Student: The target is a Rieske-like [2Fe-2S] domain-containing protein from Actinomycetes.

Target sequence: MTAPTTTYTYATPTADGLVNVCALTDLGVERGAGALVGPHQVAVFRLSDDSVRVVQLHDPYAGANVLSRGIVGTHWLPGETEGEGTEVLILTSPIYKQVWNLDTGAVIDTAGRGEHPIAVFTAQVSDGRVLVDPEPTIEPDLGSDH

Starting minibinder sequence: QRRLFSPEEDKAFLFVVEQLIEAGEEVEEKGKGITGEDYQEIYERILKKAKNLGVILSEEQKRDILNFLKAAREEALQ

A model of the two together, with the target as the first chain:
């Protein structure tokens, strides 16, 4: 009989530099969770198909780290022909209701303010773990001069 | 490094989020009638609520609240 060992999976980088953030089952479906990924505070979302999306936590319109409380959903972008279009995943600000494309971080609805995209982090689910690239696709927008 | 926020971090974080939502609604309701005294009163009220509920706010969180209120006032005056 082997000695008892605590089999806790620590959040260590993978060989490809990805950060093991949590178990997928630690996340509620379509509920955001806050996390630290390297030097970044991020919002992590589990979608209904068990894929994940990760964006900066900072809301550039509110000037505060609130995006994990945003509402995920879908938005129909109509094409030029009736009945054509694309469904995109969206994140809606919990404060001022701006809307971003959850996959690209591009702003879809500024709610009457300027254009401020948000940073997106590459993420994947592997062996039930949420793995996140700590380098964002763009620099996080902290709502300040930085 | 990475981690999900702890329960203690979540309590303070959730408090801040809730207060910014409420403050944003109050600022929006007042519109162009909002004053510097109104912003200061909102900030002091948030700090008093945190104290009464035993919520410990970090200096970063206090700064976020104040910056939110300043930005919200600037938007309301446009």
């Amino acid at each position: 009989m082997t000695a008892p060992t605590t089999t806790y999976t620590y959040a260590t980088p993978t060989a490809d530099g990805l950060v093991n953030v949590c178990a997928l089952t630690d996340l509620g479906v379509e509920r955001g969770a806050g996390a630290l990924v390297g030097p970044h505070q991020v919002a992590v979302f589990r979608l209904s198909d068990d894929s994940v999306r990760v964006v900066q936590l900072h809301d550039p319109y509110a000037g505060a780290n609130v995006l994990s409380r945003g509402i995920v959903g879908t938005h129909w972008l109509p094409g030029e022909t009736e009945g054509e279009g694309t469904e995109v995943l969206i994140l809606t600000s919990p404060i001022y209701k701006q809307v971003w494309n959850l996959d690209t971080g591009a702003v879809i609805d500024t709610a009457g303010r300027g254009e401020h995209p948000i940073a997106v982090f590459t993420a994947q689910v592997s062996d039930g773990r949420v793995l996140v690239d700590p380098e964002p696709t763009i620099e996080p927008d902290l709502g300040s001069d930085h | 490094q990475r981690r999900l926020f702890s329960p203690e971090e979540d309590k303070a974080f959730l408090f801040v989020v809730e207060q910014l939502i409420e403050a944003g609604e109050e600022v929006e309701e007042k519109g162009k009638g909002i004053t510097g005294e109104d912003y200061q009163e909102i900030y002091e009220r948030i700090l008093k609520k945190a104290k009464n509920l035993g919520v410990i706010l970090s200096e970063e969180q206090k700064r976020d609240i104040l910056n939110f209120l300043k930005a919200a006032r600037e938007e309301a005056l446009q």

All structures and binding outcomes here are computed predictions, not measurements.

Does L4Y in the binder make the association less stable?

Tutor: Yes, the predicted association becomes far less stable. L4, in the binder's opening loop, rests against target C22. The tyrosine variant cannot be placed reliably, so a poor fit for the larger ring is only an inference.

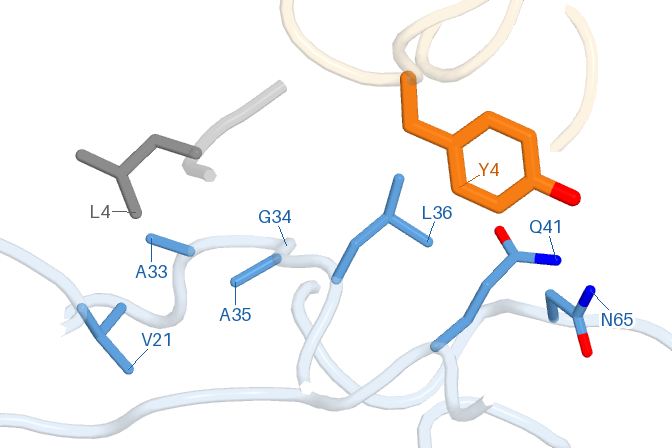
L4Y laid onto the earlier design's pose near target V21, A35 and L36, with the old side chain gray, the new one orange and target residues blue. Here and below, any dashes link polar atoms that lie close in one sampled model; some don't hold up in repeat predictions, and the text doesn't count them.

Student: Would F68L tighten or loosen the grip on the target?

Tutor: It is predicted to loosen it. F68, on the binder's third helix, lies against target A62, I95 and Y96. Leucine may cover this hydrophobic patch less fully, though this variant's position is uncertain.

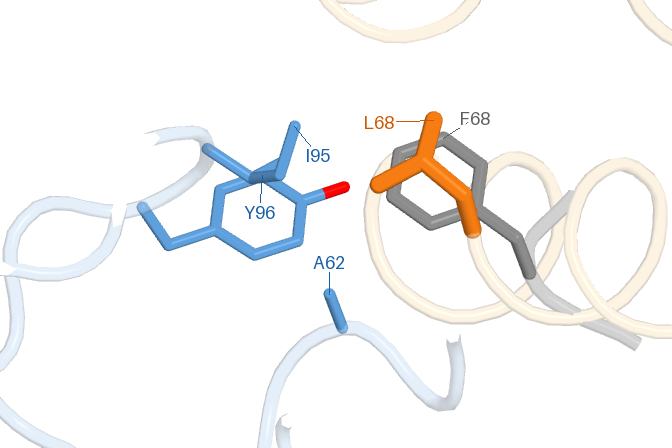
F68L with target A62, I95 and Y96.

Student: What does F5Q+L20V do to the strength of the complex?

Tutor: It greatly weakens the modelled complex. Binder loop residue F5 makes a backbone hydrogen bond with target G34 and touches G34, A35 and L57, while L20, on the first helix, meets target I95. Both substitutions remove hydrophobic surface, but no dependable structure emerges, and neither can be blamed alone.

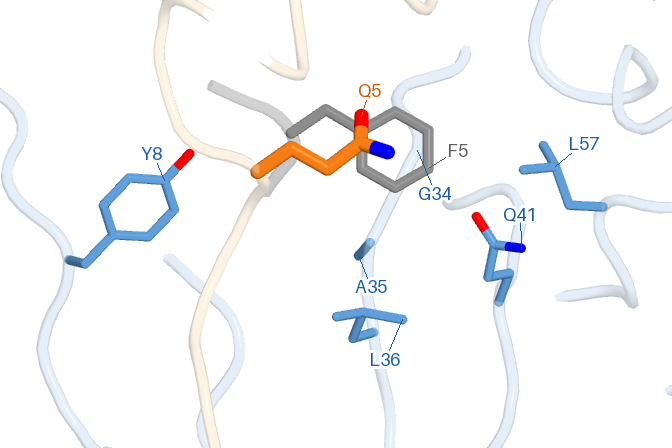
F5Q with target G34, A35 and L57.

Student: Can you tell me whether D64Y damages the interface?

Tutor: Yes, predicted binding suffers badly. D64, on the binder's third helix, sits against target A64. A bulky ring may not fit there, although the variant has no trustworthy arrangement to confirm that.

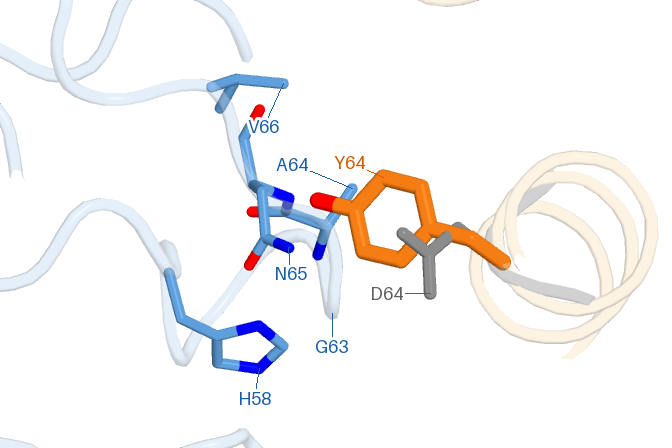
D64Y laid onto the earlier design's pose near target G63, A64 and N65.

Student: Does D64L make the association less stable?

Tutor: Yes, it is computed to be much less stable, again with uncertain placement. Leucine and tyrosine are both larger and greasier than aspartate, which suggests that the spot beside target A64 prefers a compact polar side chain.

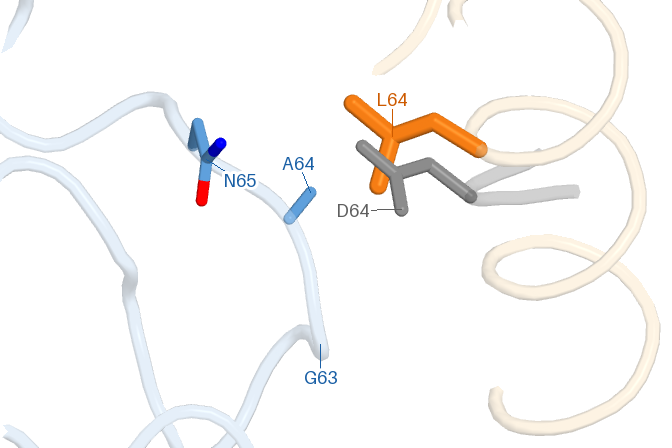
D64L with target G63, A64 and N65.

Student: Would F5W tighten or loosen the grip?

Tutor: Loosen it, the prediction says. Tryptophan's double ring may be too large for the space phenylalanine occupies by target G34, A35 and L57, but its own contacts cannot be established.

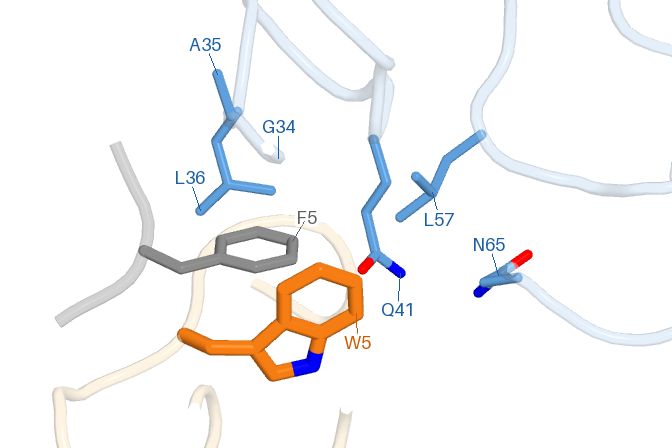
F5W laid onto the earlier design's pose near target G34, A35 and L57.

Student: What does R2N do to the strength of the complex?

Tutor: It greatly strengthens the predicted complex, and this variant replaces the starting design as the baseline. In the binder's loop, arginine lies along target V19, N20 and V21 and hydrogen-bonds to the N20 backbone. Asparagine keeps V19 and bonds to the backbone of target G38 instead. Binder F5 also gains target L36, while binder I21 eases away from target I95. Replacing the long, charged side chain may let the loop settle better.

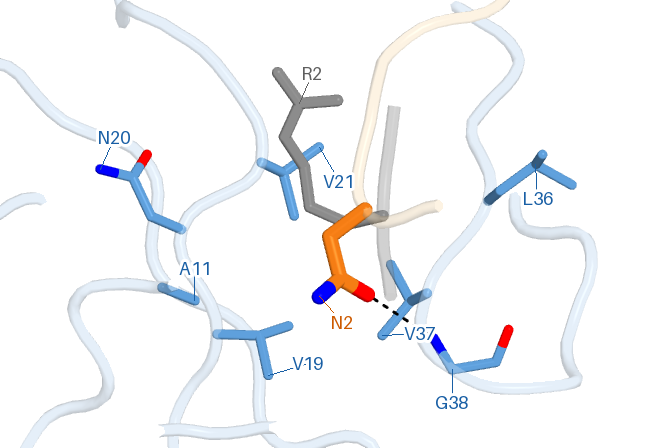
R2N with target V19, N20, V21 and G38.

Student: Can you tell me whether D10E+L14D damages the interface?

Tutor: No, it is expected to benefit binding, and both substitutions join the baseline. On the binder's first helix, D10 only grazes target G34, and L14 hardly reaches target R69. The longer E10 hydrogen-bonds to the G34 backbone and forms a salt bridge with R69, while D14 rests against R69 and also pairs with its charge. Acids flanking this arginine plausibly explain the gain, though their shares cannot be separated.

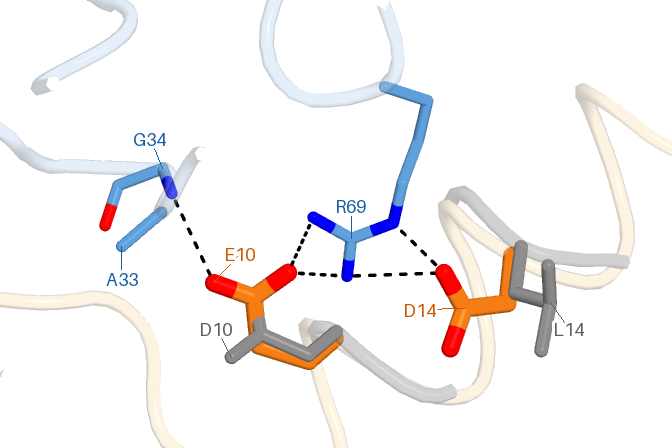
D10E+L14D with target A33, G34 and R69.

Student: Does F68I make the association less stable?

Tutor: Yes, predicted stability falls. Isoleucine keeps target A62 but trades I95 and Y96 for G63 and A64. The shorter, branched side chain apparently cannot span the hydrophobic patch that the ring covers.

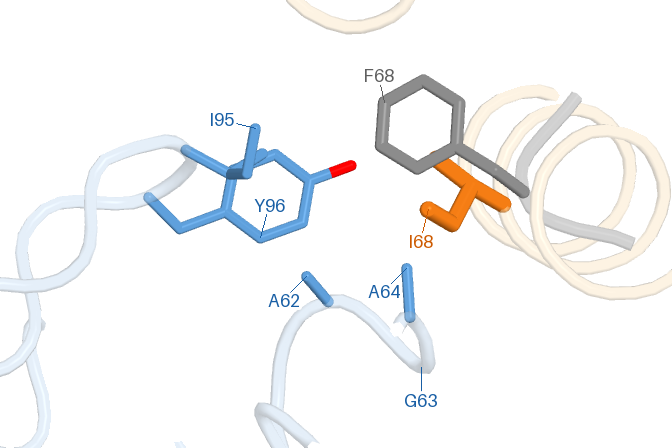
F68I with target A62, G63, A64, I95 and Y96.

Student: Would V17L tighten or loosen the grip?

Tutor: Probably neither, according to the prediction, so valine stays. V17, on the binder's first helix, already touches target V66 and R69. Leucine extends to P94 and I95 as well, but the extra contact brings no evident benefit.

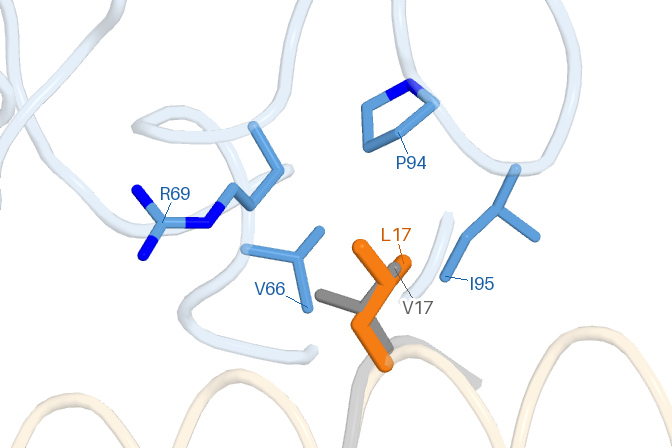
V17L with target V66, R69, P94 and I95.

Student: What does I21Y do to the strength of the complex?

Tutor: Nothing notable is predicted. I21, on the binder's first helix, only brushes target P94 and I95. Tyrosine settles against I95 and binder V17 gains P94, but binder L20 loses I95. These shifts may cancel, and the baseline stands.

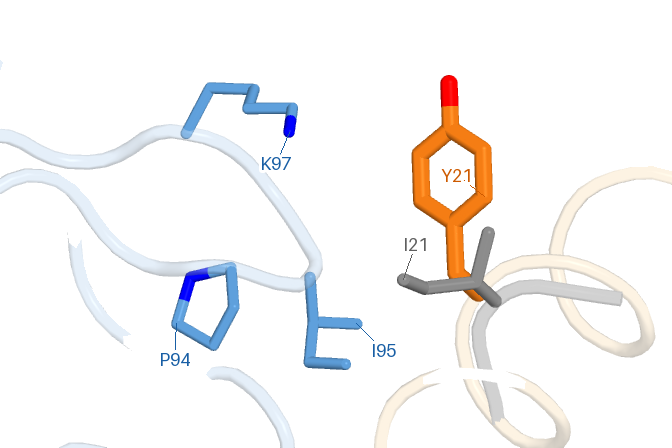
I21Y with target P94, I95 and K97.

Student: Can you tell me whether F13H damages the interface?

Tutor: No, modelled binding likely holds, and the baseline is unchanged. F13, on the binder's first helix, contacts target L57 and N65. Histidine touches L57, V66 and R69, and hydrogen-bonds to S68 and the N65 backbone. Meanwhile binder F5 loses target Q41 and binder L20 loses target I95. Those losses, or the cost of stripping water from a polar ring, may offset the new bonds.

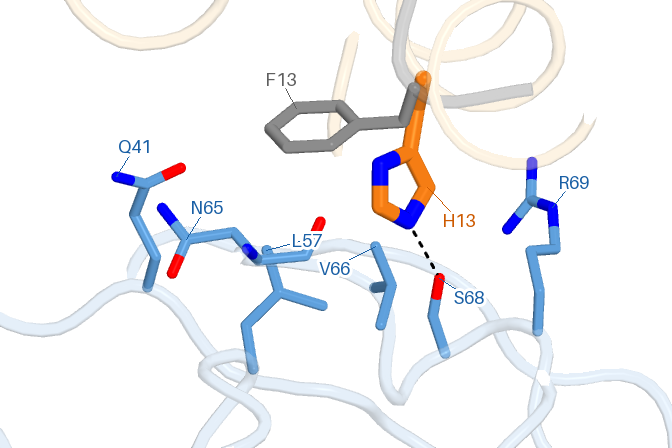
F13H with target L57, N65, V66, S68 and R69.

Student: Does F5V make the association less stable?

Tutor: No, computed stability is about the same, and F5 stays. Valine keeps the backbone bond to target G34 and the packing against G34 and A35, but gives up L36, Q41 and L57. Binder V17 gains target P94, and binder F13 loses target N65. The backbone pairing may matter more here than the ring's reach.

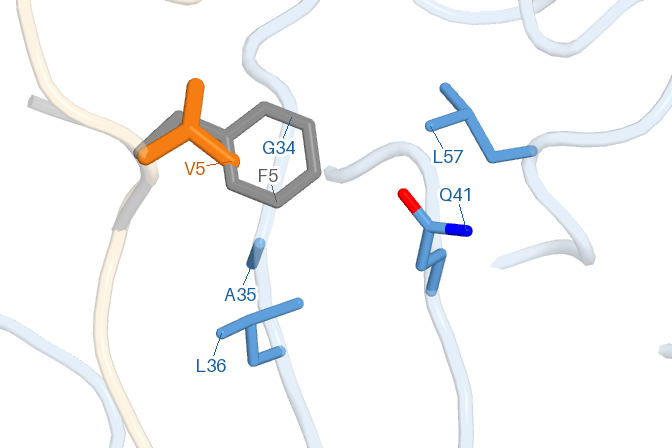
F5V with target G34, A35, L36, Q41 and L57.

Student: Would F13I tighten or loosen the grip?

Tutor: It is predicted to tighten it, and I13 enters the baseline. Isoleucine leaves target L57 and N65 and leans on R69, the partner of binder E10 and D14. Binder D64 also picks up target G63. A smaller aliphatic side chain may help the helices seat, but the contacts alone do not settle the reason.

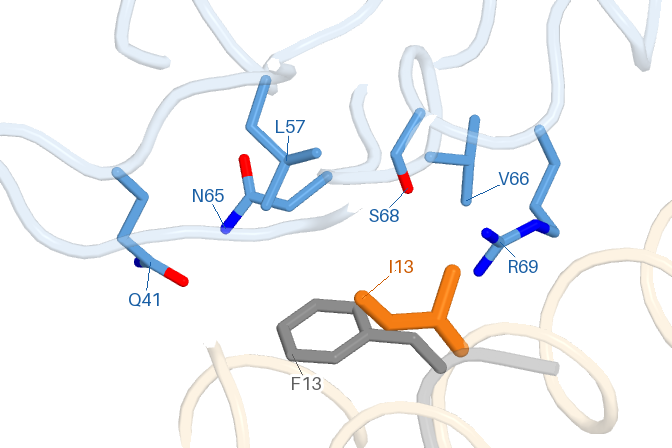
F13I with target L57, N65 and R69.

Student: What does F68L do to the strength of the complex on this baseline?

Tutor: It weakens the modelled complex here too. Leucine retains target A62 and Y96 but loses I95. Isoleucine also loses that contact, which suggests that reaching I95 is part of phenylalanine's value.

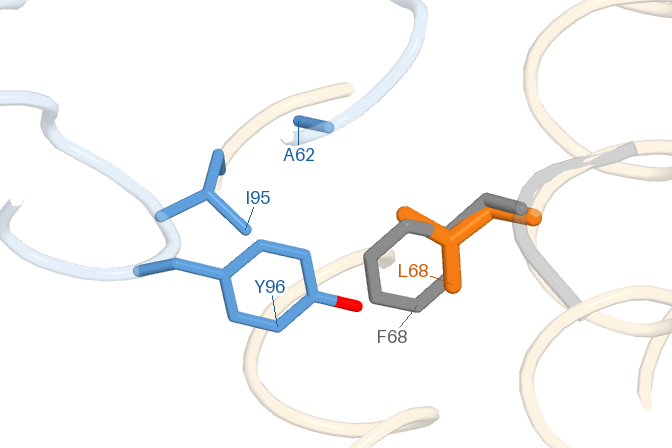
F68L with target A62, I95 and Y96.

Student: Can you tell me whether R63E+F68I damages the interface?

Tutor: Yes, binding is expected to suffer. On the binder's third helix, R63 skims target H146, whereas glutamate finds no lasting partner. I68 touches target A62 and G63 but misses I95 and Y96. Binder D14 gains packing against target R69, but binder D64 loses target G63, and binder E75 loses its salt bridge to target R113. Since F68I is unfavorable alone, it may account for the decline, leaving the role of R63E unclear.

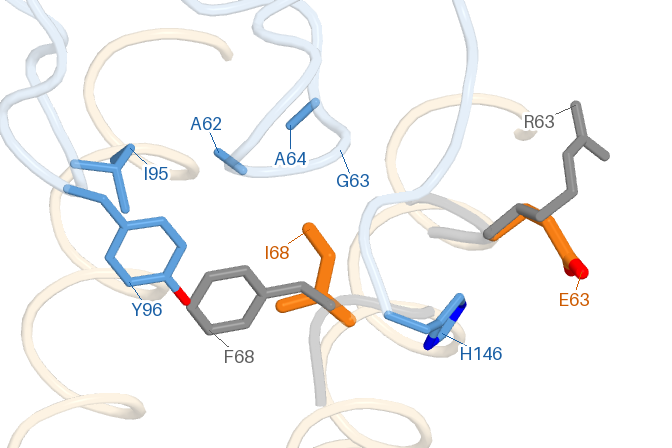
R63E+F68I with target A62, G63, I95, Y96 and H146.

Student: Does F5Y make the association less stable?

Tutor: No, predicted stability hardly changes, so F5 remains. Tyrosine preserves the backbone bond to target G34 and the contacts with G34, A35, L36 and L57. It swaps packing on Q41 for a hydrogen bond, while binder R3 stops packing against target L36. The hydroxyl seems to be accommodated without net gain.

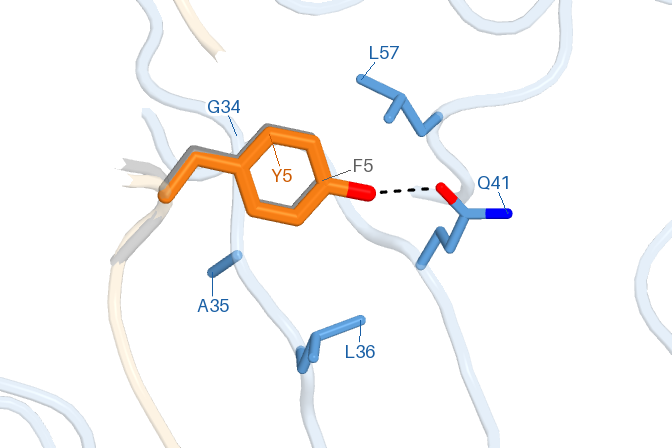
F5Y with target G34, L36, Q41 and L57.

Student: Would F5Q+E75D tighten or loosen the grip?

Tutor: Likely neither, as modelled, and the pair is not kept. Glutamine holds the backbone bond and the packing at target G34 and A35, while losing L36, Q41 and L57. On the binder's third helix, the shorter D75 still forms the salt bridge with target R113. The large drop with F5Q+L20V may therefore reflect L20V or the starting design's different context.

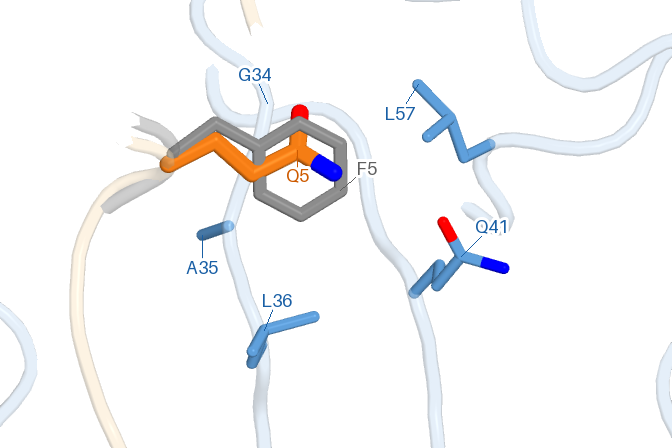
F5Q with target G34, A35, L36, Q41 and L57.

Student: What does N2F+D64N do to the strength of the complex?

Tutor: Nothing notable in the prediction, so the baseline stands. Phenylalanine gives up the hydrogen bond to target G38 but lies against V19, V37 and G38, while binder Q1 gains a backbone bond with G38 and contact with target L36. Binder N64 keeps target G63 and A64 and adds a hydrogen bond to the G63 backbone. That fits a preference for compact polar residues at position 64, although the substitutions could mask each other.

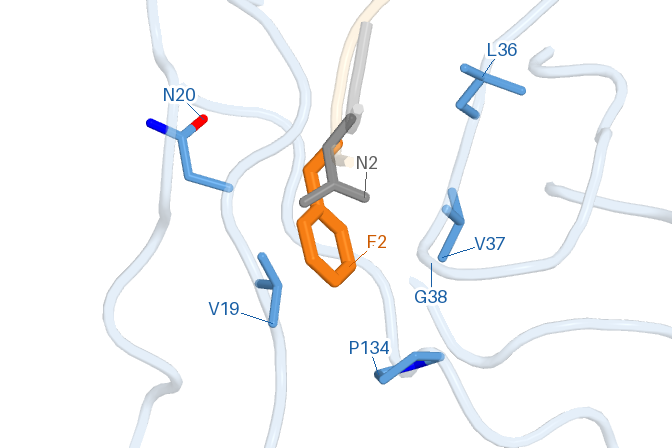
N2F with target V19, V37 and G38.

Student: Which variant ranks best overall?

Tutor: The one carrying R2N+D10E+F13I+L14D. It is predicted to bind far better than the starting design, and its interface is modelled with confidence.

Its sequence: QNRLFSPEEEKAIDFVVEQLIEAGEEVEEKGKGITGEDYQEIYERILKKAKNLGVILSEEQKRDILNFLKAAREEALQ

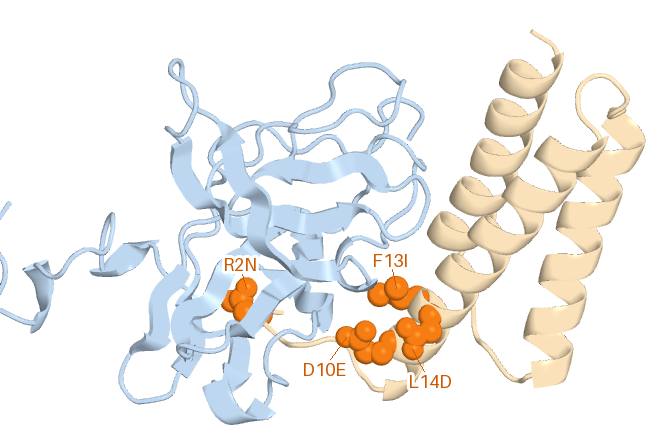
The whole final complex, with the target pale blue, the binder pale orange and the side chains that differ from the start as orange spheres.

Student: What does this target want from a binder?

Tutor: The predictions favor an opening loop that pairs backbone to backbone, binder R3 with target L36 and binder F5 with target G34. They prefer asparagine to arginine at binder position 2, and leucine to tyrosine at position 4, against target C22 and L27. In the improved designs, position 5 also accepts valine, tyrosine or, alongside E75D, glutamine.

On the first helix, they favor surrounding target R69 with the acidic pair E10 and D14 and the aliphatic I13 and V17, while binder V17 and L20 cover target I95. Larger side chains at positions 17 and 21 add contacts without a predicted gain.

On the third helix, they favor phenylalanine at position 68, spanning target A62, I95 and Y96, and a compact polar residue at 64, beside target G63 and A64. Binder E60 hydrogen-bonds to target Q41 and N65, and binder E75 pairs with target R113, though no variant isolates their worth.

The predictions argue against leucine or isoleucine at 68 and, judging from the starting design, against tyrosine at 4, tryptophan at 5, tyrosine or leucine at 64, and the combination F5Q+L20V.